The chemical problem here is to cover a surface where hydrocarbon and charge lie side by side. The target, succinate dehydrogenase assembly factor 2 from Roseobacteraceae, presents leucine, isoleucine and tyrosine next to glutamate and lysine, and our 63-residue minibinder has to accommodate both kinds. All the structures and binding effects we will see come from prediction, with no laboratory measurement behind them.

The target sequence is: MTNVSDNEARLKRARMRSMRRGIKEMDLILVAYCEARLTTMDPATLTQYESLLNENDQDLYQWVSGQAEAPETLQTMVADIRSVALLATGGVGLRG

The binder starts as: SSLADRLSPSQFEFAMAILARFPEEYEKPGNMKRMVERMLGVPVSDKDVKAFIARLREAIANQ

Edits always refer to the binder. Each variant is compared with the working design, the best one so far.

## Variant 1: M16D/A17G/M39A

In the binder's first helix, M16 grazes target T89 and A17 rests on target A85 and L86. M39, in the third helix, lies against target Y61. The M16D/A17G/M39A variant is predicted to engage the target far less strongly than the starting design, which we keep. D16 finds no lasting partner, G17 hardly reaches A85 and L86, and A39 leaves Y61. All three edits remove hydrophobic surface, and glycine may also loosen the helix.

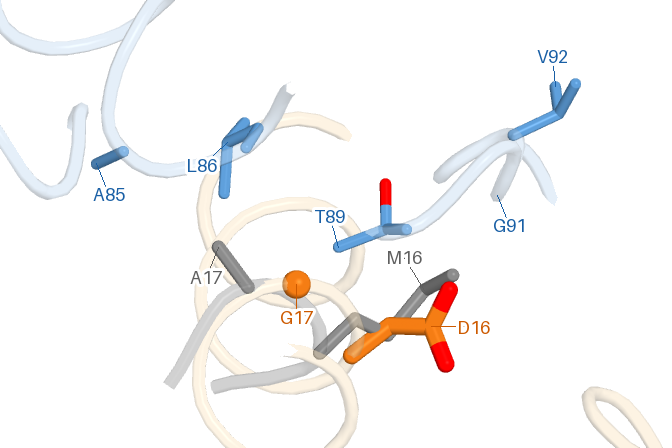
A17G and M16D near target A85, L86 and T89, with old side chains gray, new ones orange and target residues blue. Only one of the repeated predictions is pictured each time, with dashes for its possible hydrogen bonds; the text follows the consensus of the predictions, so the two can differ.

## Variant 2: I18M

I18, in the first helix, sits against target E25 and I29. Predicted affinity following I18M turns out lower, so we drop the edit. Methionine keeps both partners, but binder A17 loses target A85, and binder A20 loses target A88 and T89. Perhaps the stiffer, branched isoleucine seats this helix better.

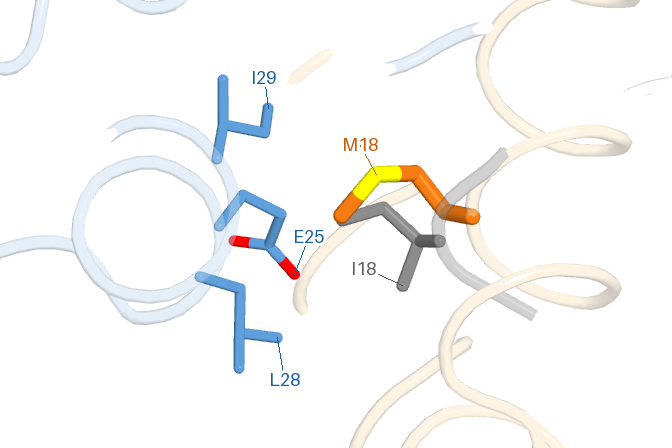
I18M beside target E25, L28 and I29.

## Variant 3: M39K/E58R/Q63Y

M39 touches target Y61, E58 in the fourth helix has no regular partner, and the terminal Q63 touches target T89. It seems that M39K/E58R/Q63Y is favorable to predicted binding, and this becomes the working design.

K39 lies along target Y61 and Q67, while R58 stays off the interface. Y63 nestles into the target's tail, hydrogen bonding to the backbone of G91, G93, L94 and R95. The binder also shifts: its R21 gains a hydrogen bond to the backbone of target A85, and its E13 loses a salt bridge to target R82. With so much moving, we cannot credit any one edit.

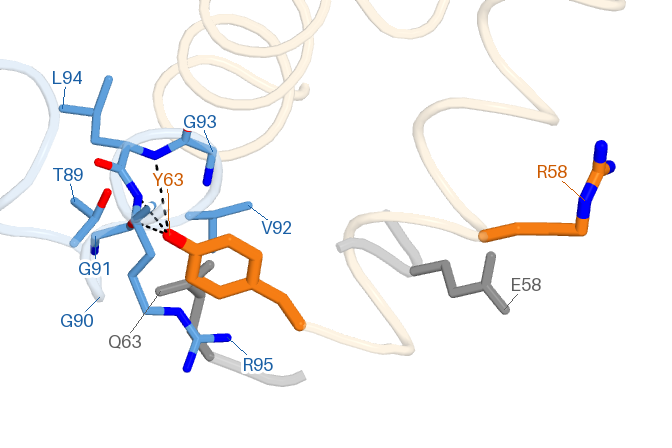
Q63Y and E58R with the target's tail, T89 through R95.

## Variant 4: E13V/F14M/Y26F

E13 now touches target G93, and its neighbor F14 sits among target I29, Y61, S65 and L86. Y26, in the second helix, hydrogen bonds to target E25 and leans on target L28. The E13V/F14M/Y26F variant is predicted to engage the target far less strongly, and we discard it. No reliable pose emerges, so the new contacts are unknown. Losing the ring at 14 or the hydroxyl at 26 could each be costly.

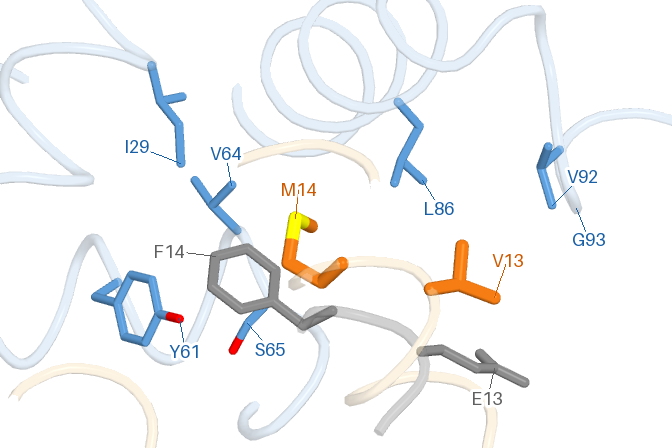
F14M and E13V near target I29, Y61, L86 and G93.

## Variant 5: Q11S/R21W/Y63Q

Q11 hydrogen bonds to target Q67, R21 to the backbone of target A85, and Y63 to the target's tail. Modelled affinity following Q11S/R21W/Y63Q turns out much lower, and the working design stays. The binder cannot be placed with confidence. Serine may be too short for Q67, and tryptophan lacks arginine's flexible reach, but the effects are inseparable here.

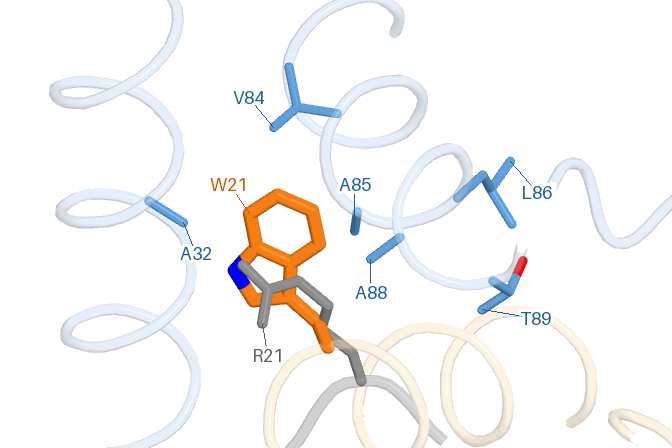
R21W near target A32, A85, L86 and A88.

## Variant 6: I18M/F22H/Y63Q

I18 touches target E25 and I29, the loop residue F22 covers target L28 and I29, and Y63 holds the tail. It seems that I18M/F22H/Y63Q is very unfavorable to predicted binding, so we leave it behind. Again the pose is uncertain. I18M already scored as a predicted loss alone, and a polar histidine is plausibly a poor cover for two aliphatic side chains.

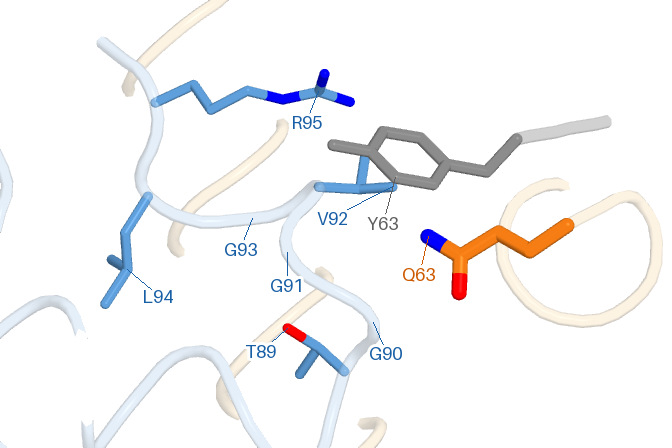
Y63Q beside target T89 through R95.

## Variant 7: S8E/F14E/Y63M

S8, just ahead of the first helix, brushes target Q67. F14 occupies the patch around target I29, Y61 and L86, and Y63 bonds to the tail. The S8E/F14E/Y63M variant is expected to engage the target far less strongly and is set aside. We have no trustworthy geometry, but burying a carboxylate in a largely hydrophobic patch is a likely penalty.

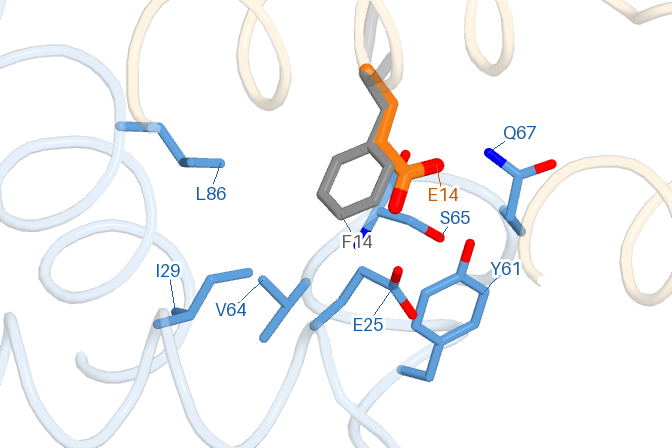
F14E, with the variant laid onto the earlier design's pose, near target E25, I29, Y61 and L86.

## Variant 8: E25Y

The binder has its own E25, in the second helix, resting against target L28. Computed affinity following E25Y turns out much lower, so glutamate stays. The tyrosine touches target K24 instead of L28, and binder K39 loses target Y61. The ring may fit this edge poorly, and it removes a negative charge near a lysine, though the contacts hardly explain so large a drop.

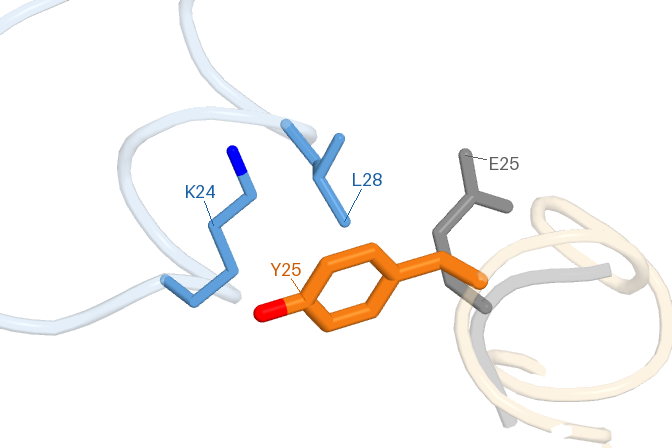
Binder E25Y beside target K24 and L28.

## Variant 9: F22I/Y26T/I60Y

F22 covers target L28 and I29, Y26 bonds to target E25, and I60 in the fourth helix grazes target V92. It seems that F22I/Y26T/I60Y is strongly unfavorable to predicted binding, and it goes no further. The placement is unreliable. Two rings give way to shorter, branched side chains, which probably cannot span the same surface, while the bulkier residue at 60 may add trouble of its own.

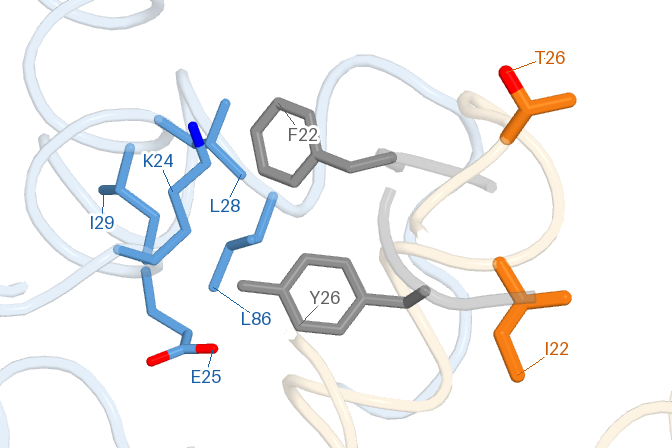
F22I and Y26T, with the variant laid onto the earlier design's pose, near target E25, L28 and I29.

## Variant 10: S10V

S10, early in the first helix, only skims target S65, G66 and Q67. The S10V variant is predicted to engage the target more strongly, and it becomes the working design. Valine settles against G66 and Q67, although binder K39 stops packing against target Y61. This gain belongs to a single edit. Glycine leaves the target's backbone exposed, and a compact hydrophobic group probably covers it better than serine does.

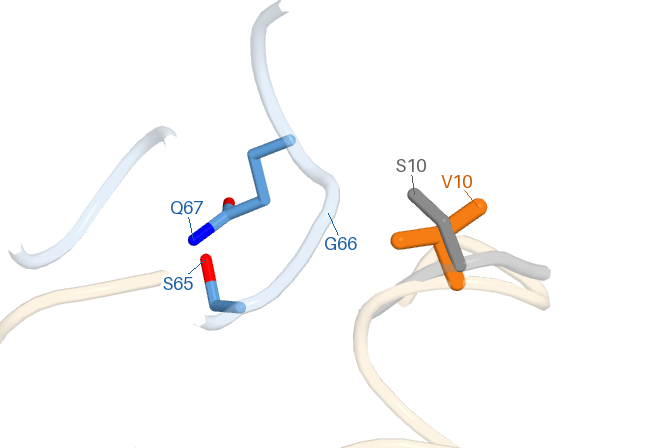
S10V against target S65, G66 and Q67.

## Variant 11: F14M/E25Q/R38K

F14 contacts target E25, I29, Y61, S65 and L86, and binder E25 touches target L28. R38, in the third helix, lies on target I23 and forms a salt bridge with target E25. Predicted affinity following F14M/E25Q/R38K turns out much lower, and we keep the working design. No dependable pose appears. These edits look conservative, yet they remove a flat ring, a charge and a guanidinium group, any of which might matter.

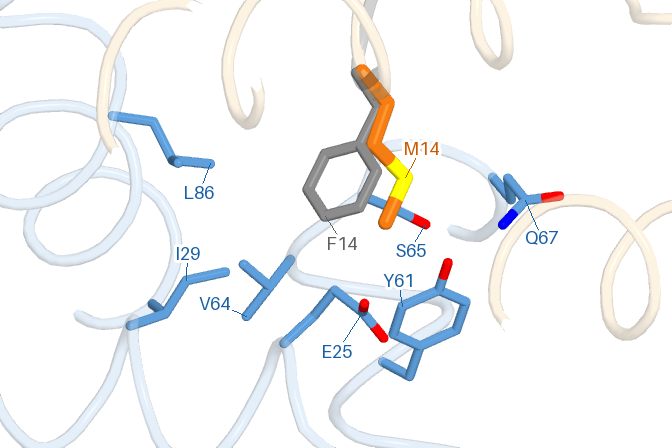
F14M, with the variant laid onto the earlier design's pose, near target E25, I29, Y61 and L86.

## Variant 12: F14Y/N31Y/R38Q

F14 and R38 have those same partners, while N31 in the third helix lightly touches target K24 and E25. It seems that F14Y/N31Y/R38Q is highly unfavorable to predicted binding, so it is dropped. With the pose in doubt, we can only infer: the hydroxyl at 14 may lack room, the ring at 31 may crowd its neighbors, and glutamine cannot make a salt bridge.

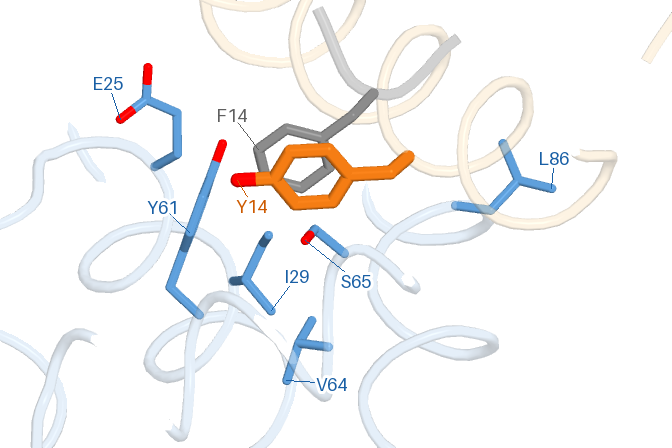
F14Y among target E25, I29, Y61, S65 and L86.

## Variant 13: P29V/K39F/Y63Q

P29, in the third helix, is off the interface. K39 currently hydrogen bonds to target Y61, and Y63 retains only target V92. The P29V/K39F/Y63Q variant is predicted to engage the target more strongly, and we carry it forward.

F39 packs against target Y61 and Q67, while V29 and Q63 make no lasting contact. Binder I18 also reaches target L86, and binder Y26 adds a hydrogen bond to the backbone of target E25. Ring against ring is an appealing explanation, though F39 is never tested alone. Evidently Y63 is dispensable here, which cautions against blaming its removal for the earlier losses.

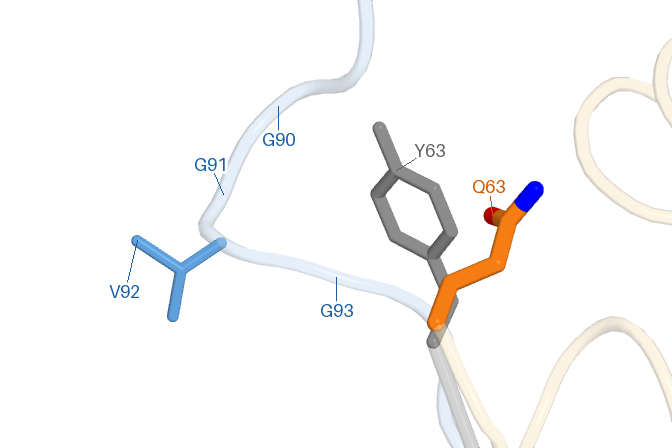
Y63Q near target G90, G91, V92 and G93.

## Variant 14: R57H

R57, in the fourth helix, has no steady partner on the target. Modelled affinity following R57H turns out essentially unchanged, and we keep arginine. Histidine makes no steady contact either, which probably explains the indifference. Binder E25 and N31 now rest against target K24, without evident benefit.

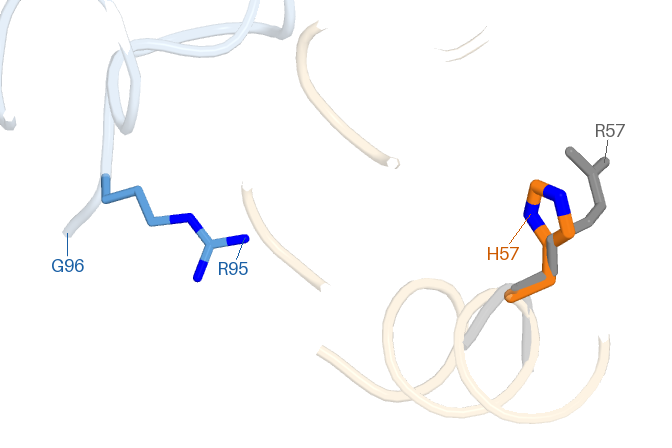
R57H with target R95 and G96.

## Variant 15: A20V

A20, in the first helix, touched target A88 and T89 at the start but now stands clear. It seems that A20V is inconsequential for predicted binding, so alanine remains. Valine also stays out of contact, suggesting that there is room for a little extra bulk but nothing to gain from it.

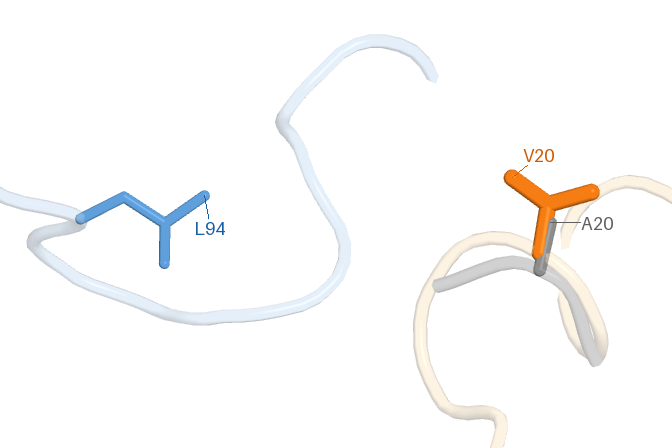
A20V near target L94.

## Variant 16: Q11G/M35D/R38N

Q11 bonds to target Q67. In the third helix, M35 lies on target E25, and R38 on target I23 and Y61. The Q11G/M35D/R38N variant is expected to engage the target far less strongly, and we reject it. No confident arrangement is found. All three side chains shrink, and aspartate at 35 would likely face the like charge of target E25.

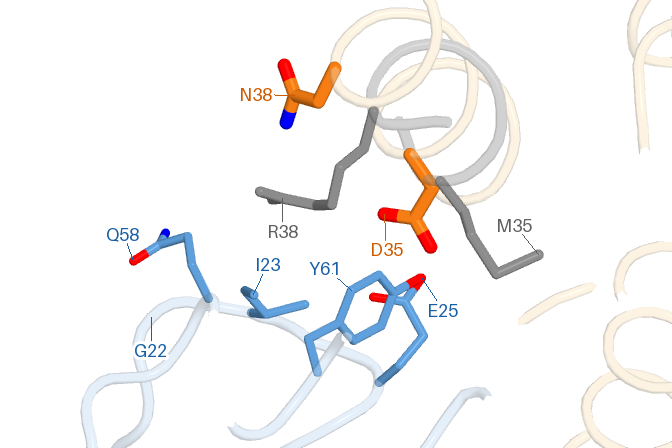
R38N and M35D, with the variant laid onto the earlier design's pose, near target I23, E25 and Y61.

## Variant 17: A20L

We return to A20, still clear of the target. Computed affinity following A20L turns out much lower, and the working design stands. Leucine does reach target A88 and T89, and binder F39 gains target S65. However, binder V10 loses target Q67, and binder Y26 loses its bond to the backbone of target E25. Since valine is tolerated, leucine's extra length may push the helix out of position.

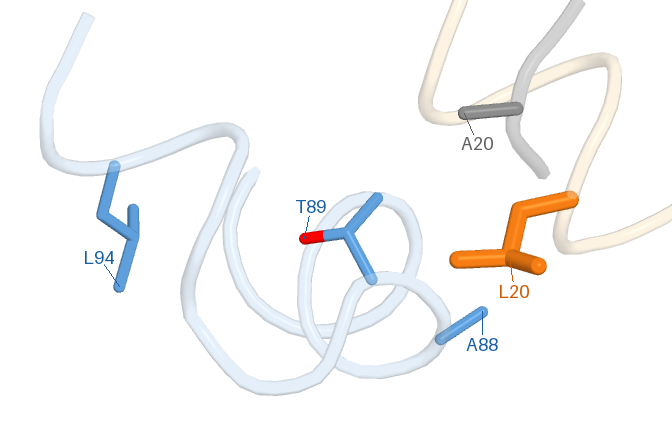
A20L near target A88, T89 and L94.

## What this target wants

The best design is variant 13, which differs from the start by S10V/P29V/M39F/E58R. It is predicted to bind far better, with a confidently modelled interface.

Its sequence is: SSLADRLSPVQFEFAMAILARFPEEYEKVGNMKRMVERFLGVPVSDKDVKAFIARLRRAIANQ

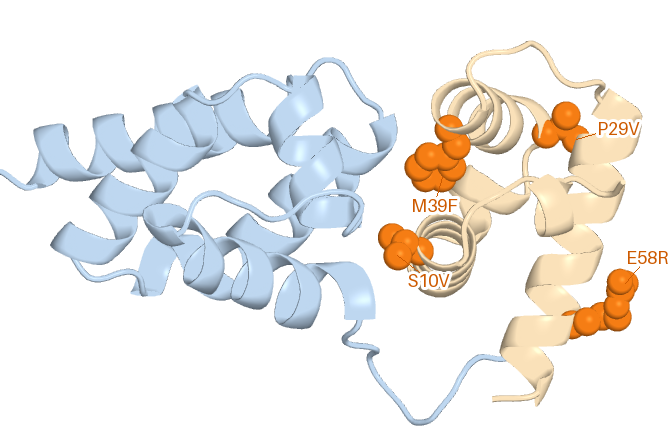
The final complex, with the target pale blue, the binder pale orange and side chains that differ from the start as orange spheres.

The predictions favor a hydrophobic center, with binder F14, A17, I18 and F22 covering target L28, I29, Y61 and L86. Isoleucine is preferred to methionine at 18. Every replacement of F14 fares badly, though always alongside other edits. Beside this center, the models favor a compact valine at binder 10 against target G66 and Q67, and are compatible with a ring at binder 39 against target Y61.

Around the rim, the favored design keeps hydrogen bonds from binder Q11 to target Q67, binder R21 to the backbone of target A85, and binder Y26 to target E25. The long side chains of binder M35 and R38 cover target E25, I23 and Y61, and glutamate is preferred to tyrosine at binder 25.

The predictions argue against shortening these side chains, placing acids at binder 14 or 35, or enlarging binder 20 to leucine, although only the last is tested alone. A new contact can cost the ones already in place.